# Mutating a nanobody against LSm6

The target is U6 snRNA-associated Sm-like protein LSm6.

Target sequence: MSLRKQTPSDFLKQIIGRPVVVKLNSGVDYRGVLACLDGYMNIALEQTEEYVNGQLKNKYGDAFIRGNNVLYISTQKRRM

Starting nanobody, numbered sequentially like the target: QVQLQESGGGLVQAGGSLRLSCAASGNLASLKILGWYRQAPGKEREFVAAIIGDRLPVYADSVKGRFTISRDNAKNTVYLQMNSLKPEDTAVYYCASLDRGYWGQGTQVTVSS

Predicted structure:
Amino acid sequence: MSLRKQTPSDFLKQIIGRPVVVKLNSGVDYRGVLACLDGYMNIALEQTEEYVNGQLKNKYGDAFIRGNNVLYISTQKRRM
Amino acid sequence: QVQLQESGGGLVQAGGSLRLSCAASGNLASLKILGWYRQAPGKEREFVAAIIGDRLPVYADSVKGRFTISRDNAKNTVYLQMNSLKPEDTAVYYCASLDRGYWGQGTQVTVSS
Repeated sequence: MSLRKQTPSDFLKQIIGRPVVVKLNSGVDYRGVLACLDGYMNIALEQTEEYVNGQLKNKYGDAFIRGNNVLYISTQKRRM
Repeated sequence: QVQLQESGGGLVQAGGSLRLSCAASGNLASLKILGWYRQAPGKEREFVAAIIGDRLPVYADSVKGRFTISRDNAKNTVYLQMNSLKPEDTAVYYCASLDRGYWGQGTQVTVSS
């Protein structure tokens, strides 16, 4: 019997829909809800906010980010 | 066909560091999403870190700033550098191809207080 753990591919589904921070190489942060992430480093966010030096500079709805400009992505802990 | 084998686990004191390696038996470059899971006794297997394409890391919040994932296609290896280890990091760590569904066999990391 298998209390089969999720396949590794199922793991990506767990990240979709979570709050994340996308840190750009430029030092800019985008914070939003991860809507899409693929193996070609295409990133789609919802409810996106742009932070520069810790200050909110812009709010966007949906945003597309080219991964070649991204330093890293980090999930955010859910508080509830 | 690609097989993944972890190494580098062991016993380490809290605050210490370990580097896990994941050697691939095939062409690592053909795998687009590589990552690490861990599972502590009595707990569900959880995401630790992934590297997308050649260079984009994704981290769980609990390890960001302490762990670093990297890949070296020339050596056919993925690494997880773990710094500032805590007892709650104690687990079996699994390397995986997240896009192709291959698991490694796991390596035990034990962090003593």

All structures and binding effects described here are computed estimates that experiments would have to confirm.

## CDR3 and the target's N-terminal helix

The first mutant is R100->K/G101->D, in the binder's CDR3. R100 has no consistent contact with the target, and G101 only grazes target P8. The pair is predicted to be helpful, and the mutant becomes the parent, the design on which further mutations are made and against which they are judged. Both new side chains lie lightly against target P8 and S9, and D101 also brushes T7. Aspartate could suit these hydroxyl-bearing neighbors, but the contacts are too faint to credit either mutation.

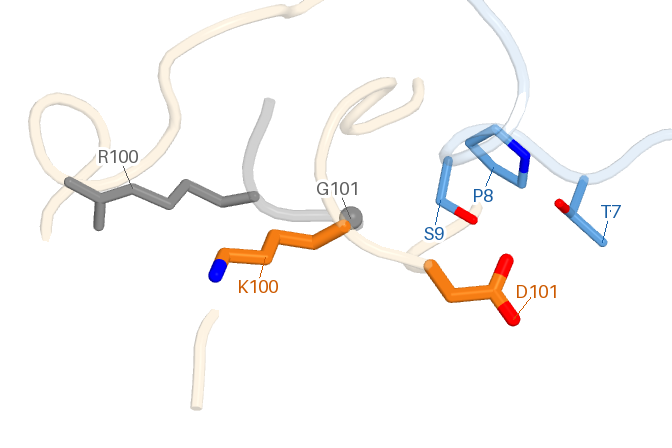
R100->K/G101->D beside target T7, P8 and S9, with old side chains in gray, new ones in orange and target residues in blue. The close-ups each come from a single predicted structure, whose polar contacts are dashed; the description keeps to bonds found in a majority of the models.

## CDR2 and the target's strand

P57->Y replaces a CDR2 proline that rests against target Y72 and forms a backbone hydrogen bond with target I73. The mutation is predicted to be very harmful, and no reliable binding pose emerges. Proline restricts the backbone, so it may hold CDR2 in the shape needed to pair with the target's strand.

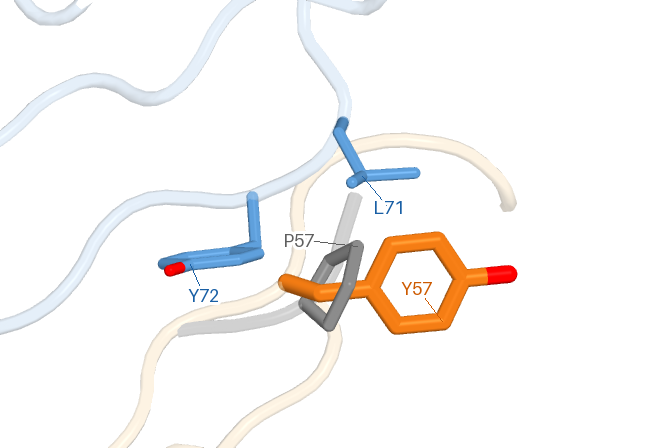
P57->Y overlaid on the parent's pose, near target L71 and Y72.

In Y59->R/K100->L, the CDR2 tyrosine being replaced lies against target Y72 and pairs its backbone with I73 and T75, while the CDR3 lysine skims P8 and S9. This combination is predicted to be harmless but no improvement, so the parent stays. R59 keeps the backbone bonds and lies along target Y72 and S74, whereas L100 makes no lasting contact. Arginine's long chain and flat tip can plausibly stand in for a ring beside the target's tyrosine.

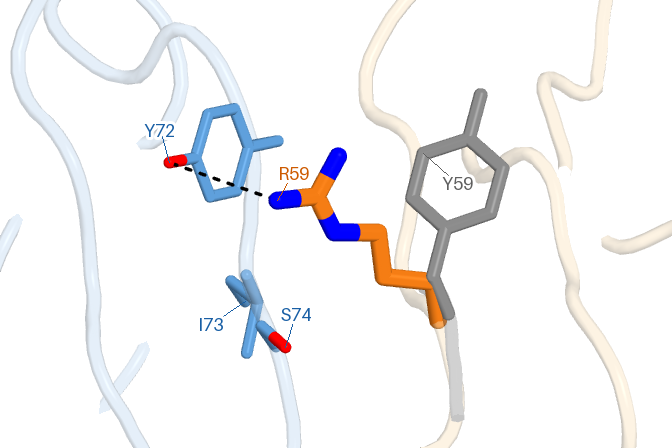
Y59->R with target Y72, I73 and S74.

A50->R/R55->Y alters two CDR2 residues, of which A50 touches target F11 and R55 leans on target M41. The predicted effect is severely harmful, and the mutant cannot be placed on the target with confidence. A long, charged arginine may fit poorly where alanine meets a phenylalanine ring, although the tyrosine could also be responsible.

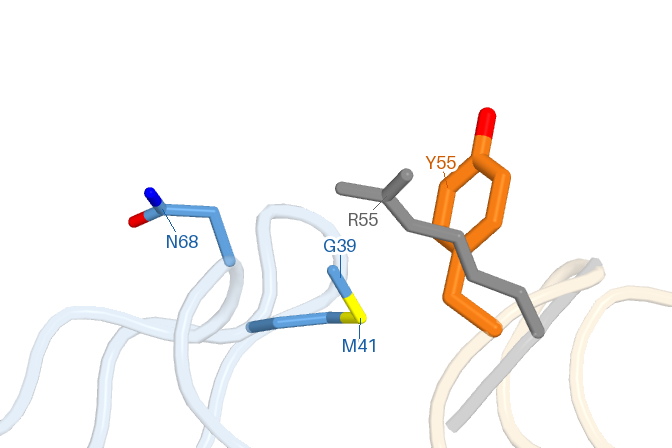
R55->Y superimposed on the parent's pose, with target G39, M41 and N68.

Binder L56 sits among the hydrophobic target residues M41, V70 and I73. Changing it alone, L56->Q, is predicted to be very harmful and leaves no dependable model of the complex. Glutamine is similar in size, so the likely problem is polarity: its amide would give up water for a patch that offers few hydrogen-bond partners.

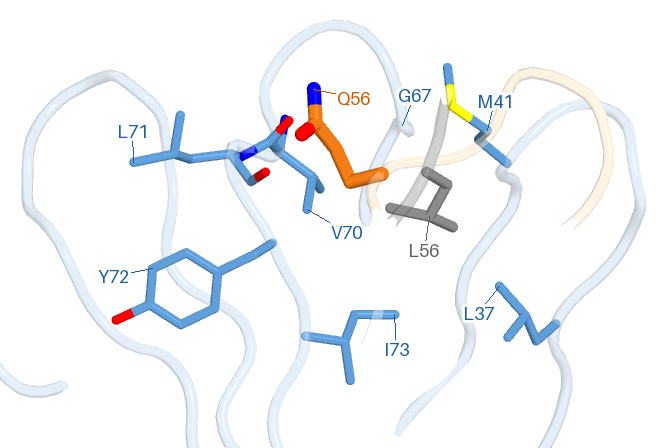
L56->Q drawn on the parent's pose, among target residues including M41, V70 and I73.

P57->H/K100->Q removes the proline that contacts target Y72 and I73, together with the lysine near target P8 and S9. This mutant is also predicted to be very harmful, with its pose unresolved. The mutations are not separated here, but suspicion falls on the proline, since replacing it alone was costly and an earlier mutant tolerated the loss of K100.

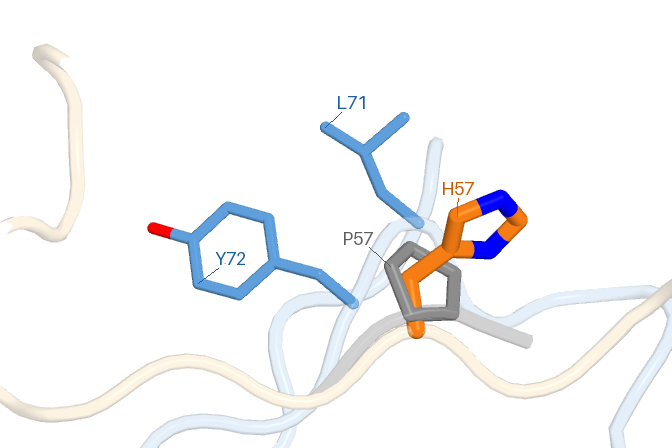
P57->H laid over the parent's pose, beside target L71 and Y72.

R55->V shortens the CDR2 side chain that lies on target M41. It is predicted to be harmful. Valine still touches M41, and framework Y37 of the binder gains contacts with target P8 and F11, but binder A50 and V58 lose F11 and K64 loses target Y72. Arginine's reach or its backbone preferences may help to seat the loop, though the contacts give no clear cause.

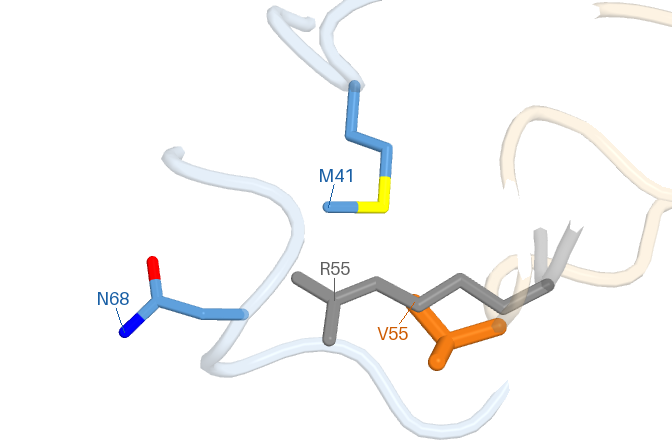
R55->V near target M41 and N68.

Y59->E puts an acid in place of the ring that lies against target Y72, where the binder's backbone pairs with I73 and T75. The prediction is that this is strongly harmful, and no trustworthy pose is found. Since arginine was accepted here in a double mutant, charge as such seems not to be the obstacle. A shorter, negative side chain probably makes a poor partner for the aromatic ring.

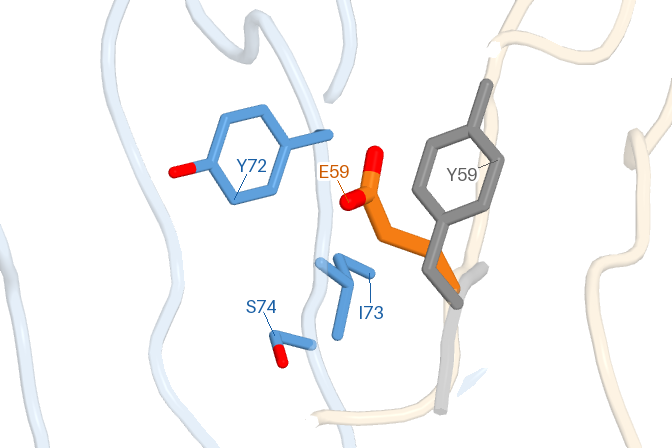
Y59->E with target Y72, I73 and S74.

Y59->G removes that same side chain from target Y72 altogether. This is predicted to be harmful, though less so than glutamate. The backbone bonds to target I73 and T75 survive, but the Y72 contact disappears, as does the hydrogen bond from binder D61 to target T75. Backbone pairing alone appears insufficient, and glycine's flexibility may loosen the paired segment.

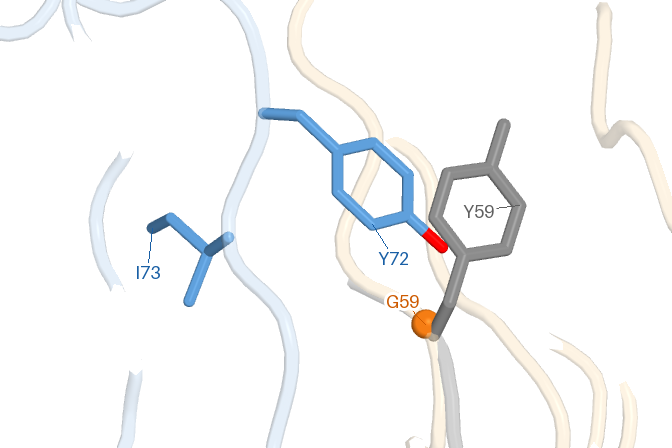
Y59->G beside target Y72 and I73.

The neighboring binder residue, V58, contacts target F11 and I73. V58->T is predicted to be very harmful, yielding no convincing complex. Threonine has almost the shape of valine, with a hydroxyl in place of one methyl group. The result therefore suggests that this position between helix and strand needs a nonpolar side chain.

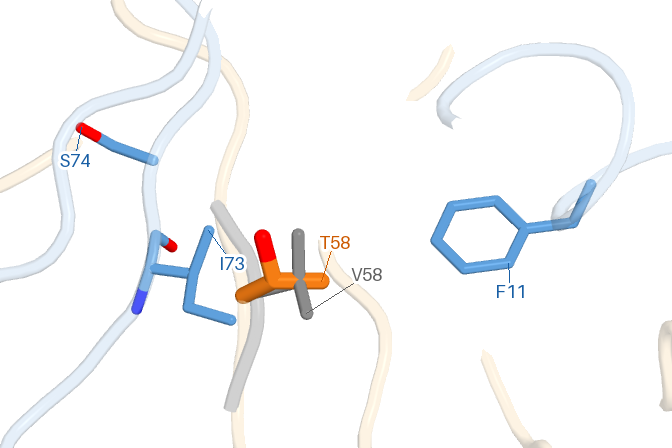
V58->T overlaid on the parent's pose, with target F11, I73 and S74.

V58->L lengthens the same side chain between target F11 and I73. The mutation is predicted to be helpful and is carried into the new parent. L58 keeps I73 but no longer contacts F11. Binder A50 and L98 also leave F11, while binder Y37 settles against P8 and F11 and hydrogen-bonds to the P8 backbone. Leucine may fit this hydrophobic surface better. The Y37 contacts cannot be the whole explanation, because they also appeared with R55->V.

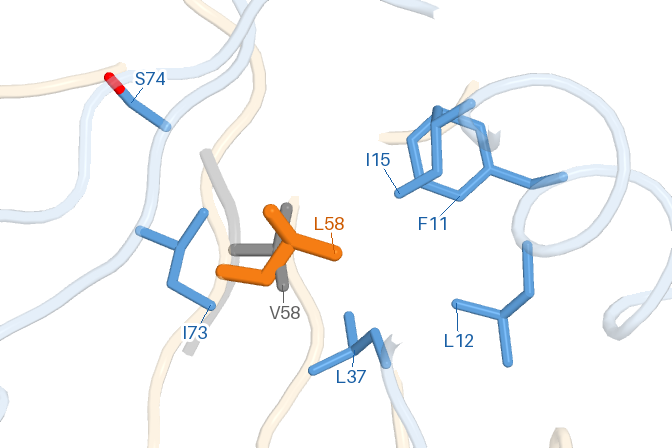
V58->L among target residues including F11, L12, I15 and I73.

## The CDR loops across helix and strands

In CDR1, binder I33 touches target G39. Enlarging it with I33->W is predicted to be harmless, with no real gain, and the mutation is not kept. The indole spreads across target L12, L37, D38 and G39. Meanwhile binder L98 gains packing against target S9, and D101 loses it. There is evidently room for tryptophan in the model, but covering more surface does not by itself improve predicted binding.

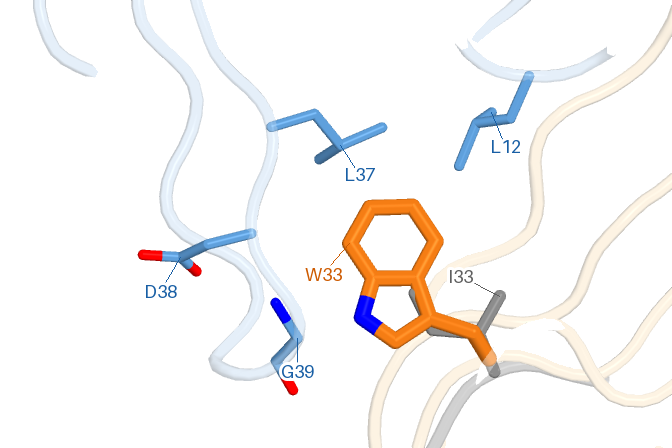
I33->W against target L12, L37, D38 and G39.

P57->E/Y59->R changes two binder residues along the paired strand. P57 rests on target L71 and Y72, Y59 also rests on Y72, and their backbones bond to I73 and T75. Together the mutations are predicted to be very harmful. The backbone bonds persist and R59 still meets Y72, but E57 loses the proline's packing and binder K64 leaves target S74. Because R59 was tolerated earlier, loss of the proline is the likelier cause.

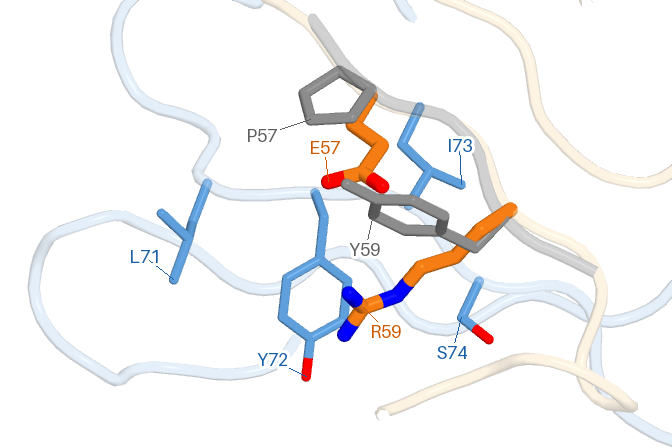
P57->E/Y59->R along target L71, Y72, I73 and S74.

D101->G restores the starting residue in CDR3, where the aspartate now packs against and hydrogen-bonds to target T7 and S9. The reversal is predicted to be harmless, changing little, and the parent retains D101. Glycine only brushes target P8. Binder Y37 loses its contacts with P8 and F11, while A50 and L98 regain F11. These exchanges may offset each other, or the aspartate's bonds may be worth little because water competes for the same partners.

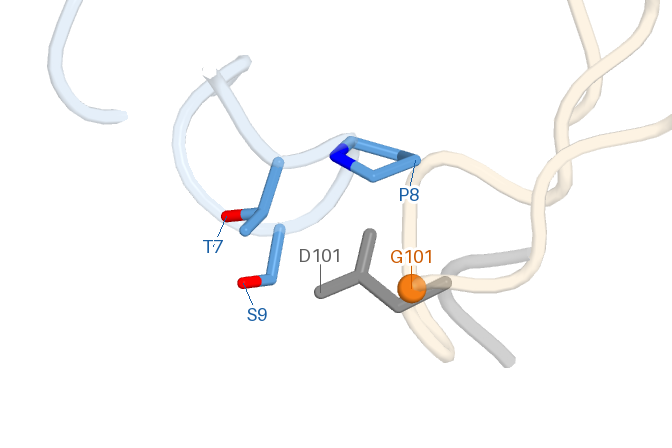
D101->G near target T7, P8 and S9.

L98->A trims a CDR3 residue that contacts P8 and L12 on the target's helix. It is predicted to be helpful, and this mutant becomes the parent. A98 lies against target P8 and S9, and framework F47 of the binder now reaches L12, although D101 loses its packing on S9. A smaller side chain may let the helix settle closer to the nanobody's framework.

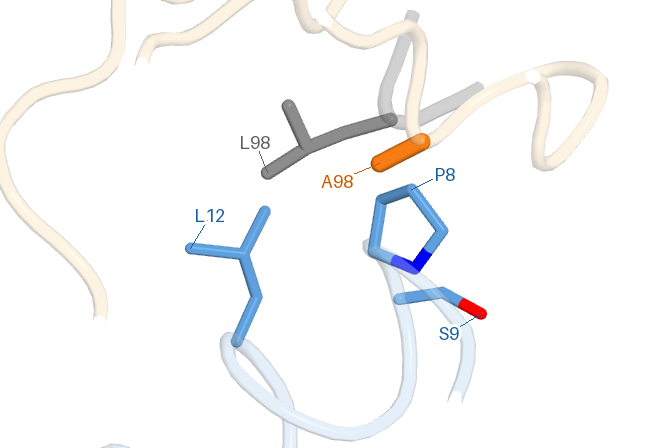
L98->A beside target P8, S9 and L12.

The next mutant is I33->W/Y102->S. In this parent, I33 of CDR1 only grazes target L12 and G39, and Y102 of CDR3 hardly meets target P8. The pair is predicted to be very helpful, and both mutations are carried forward. W33 again covers target L12, L37, D38 and G39, S102 remains only lightly in touch with P8, and binder A98 gains a backbone hydrogen bond to target S9. Tryptophan alone made no difference in the earlier parent, so the gain could come from S102, from W33 in the presence of A98, or from their combination.

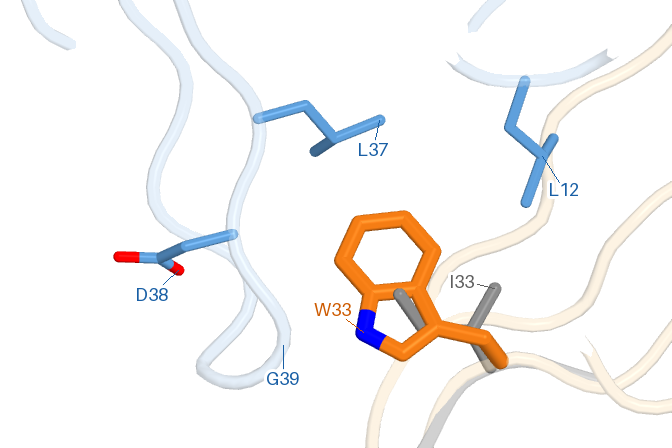
I33->W with target L12, L37, D38 and G39.

## CDR1, CDR2 and the hydrophobic patch

W33->I/P57->L takes the binder's tryptophan off target L12, L37, D38 and G39, and replaces the proline that lies against Y72 and bonds to I73. The change is predicted to be severely harmful. I33 retains just a faint contact with L12, and L57 keeps the backbone bond but not the packing on Y72. Binder R55 also loses a hydrogen bond to the backbone of target N68. Both mutations may contribute, and the result agrees with every other mutant lacking P57.

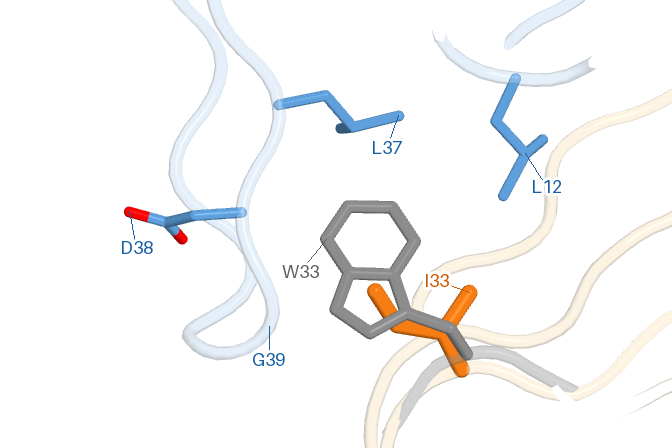
W33->I near target L12, L37, D38 and G39.

L58->V returns the binder residue against target I73 to its starting form. This is predicted to be harmful. Valine still contacts I73, but binder F47 loses target L12 and binder I52 loses target G39. Leucine is thus preferred in two different backgrounds, perhaps because its shape positions the surrounding residues better.

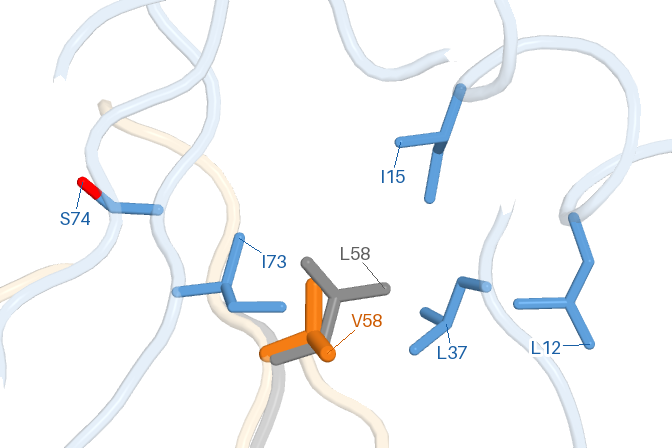
L58->V among target residues including L12, I15, L37 and I73.

L56->Y/S102->W introduces aromatic rings in CDR2 and CDR3. L56 nestles among target M41, I43, V70 and I73, while S102 just skirts P8. The predicted effect is very harmful. Y56 keeps the leucine's partners, adds target L37 and G67, and hydrogen-bonds to the M41 backbone, whereas W102 makes little contact. However, binder W33 loses target D38 and G39, and I52 also loses G39. The larger ring at position 56 may push its neighbors away, but an effect of W102 cannot be excluded.

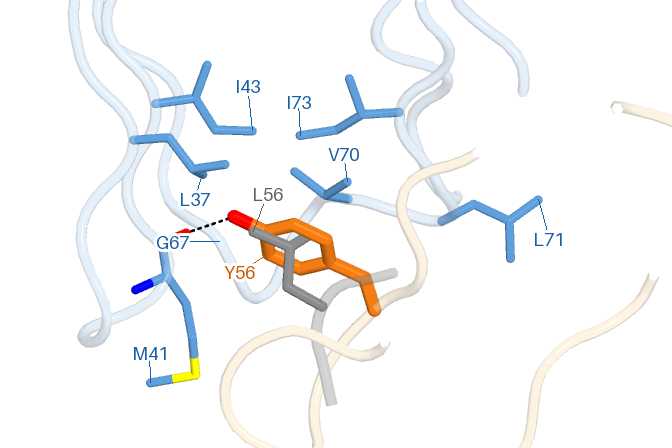
L56->Y among target residues including M41, I43, V70 and I73.

## What the predictions favor on LSm6

The best design overall is I33->W/V58->L/L98->A/R100->K/G101->D/Y102->S. It is predicted to bind far better than the starting nanobody, and its interface is modelled with confidence.

Final sequence: QVQLQESGGGLVQAGGSLRLSCAASGNLASLKWLGWYRQAPGKEREFVAAIIGDRLPLYADSVKGRFTISRDNAKNTVYLQMNSLKPEDTAVYYCASADKDSWGQGTQVTVSS

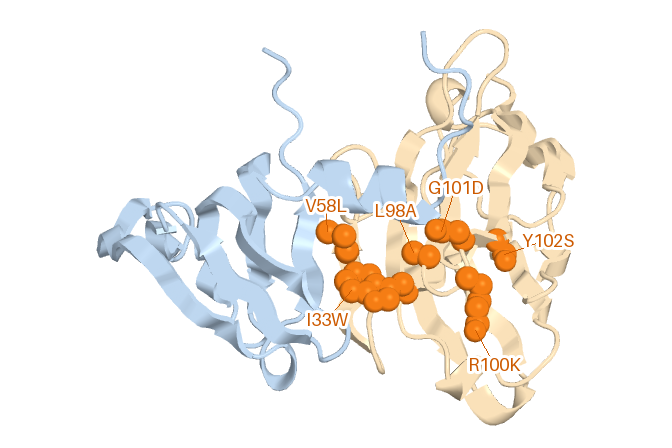
The final complex, with the target in pale blue, the binder in pale orange and side chains that differ from the start as orange spheres.

The predictions favor a binder whose CDR2 backbone pairs with target I73 and T75, supported by particular side chains. Binder position 56 suits leucine, set among target M41, I43, V70 and I73. Position 57 suits proline against target Y72, and every mutant that replaces it fares much worse. Position 58 needs a nonpolar residue, with leucine ahead of valine. Position 59 favors a large side chain on target Y72, either tyrosine or apparently arginine. At position 55, arginine is preferred to valine.

Along the target's helix, binder framework residues Y37, R45, F47 and W103 together cover P8, F11, L12 and I15, and the predictions favor a small alanine at CDR3 position 98. In that setting they also favor W33, spanning target L12 and L37 to G39, together with S102, although the separate contributions are unknown. Positions 100 and 101 appear more forgiving.

The changes to avoid, according to these predictions, are polar side chains at binder positions 56 and 58, loss of P57, and glutamate or glycine at 59. Added bulk at 50 and 55, or at 56 and 102, is also disfavored, though it was tried only in those pairs.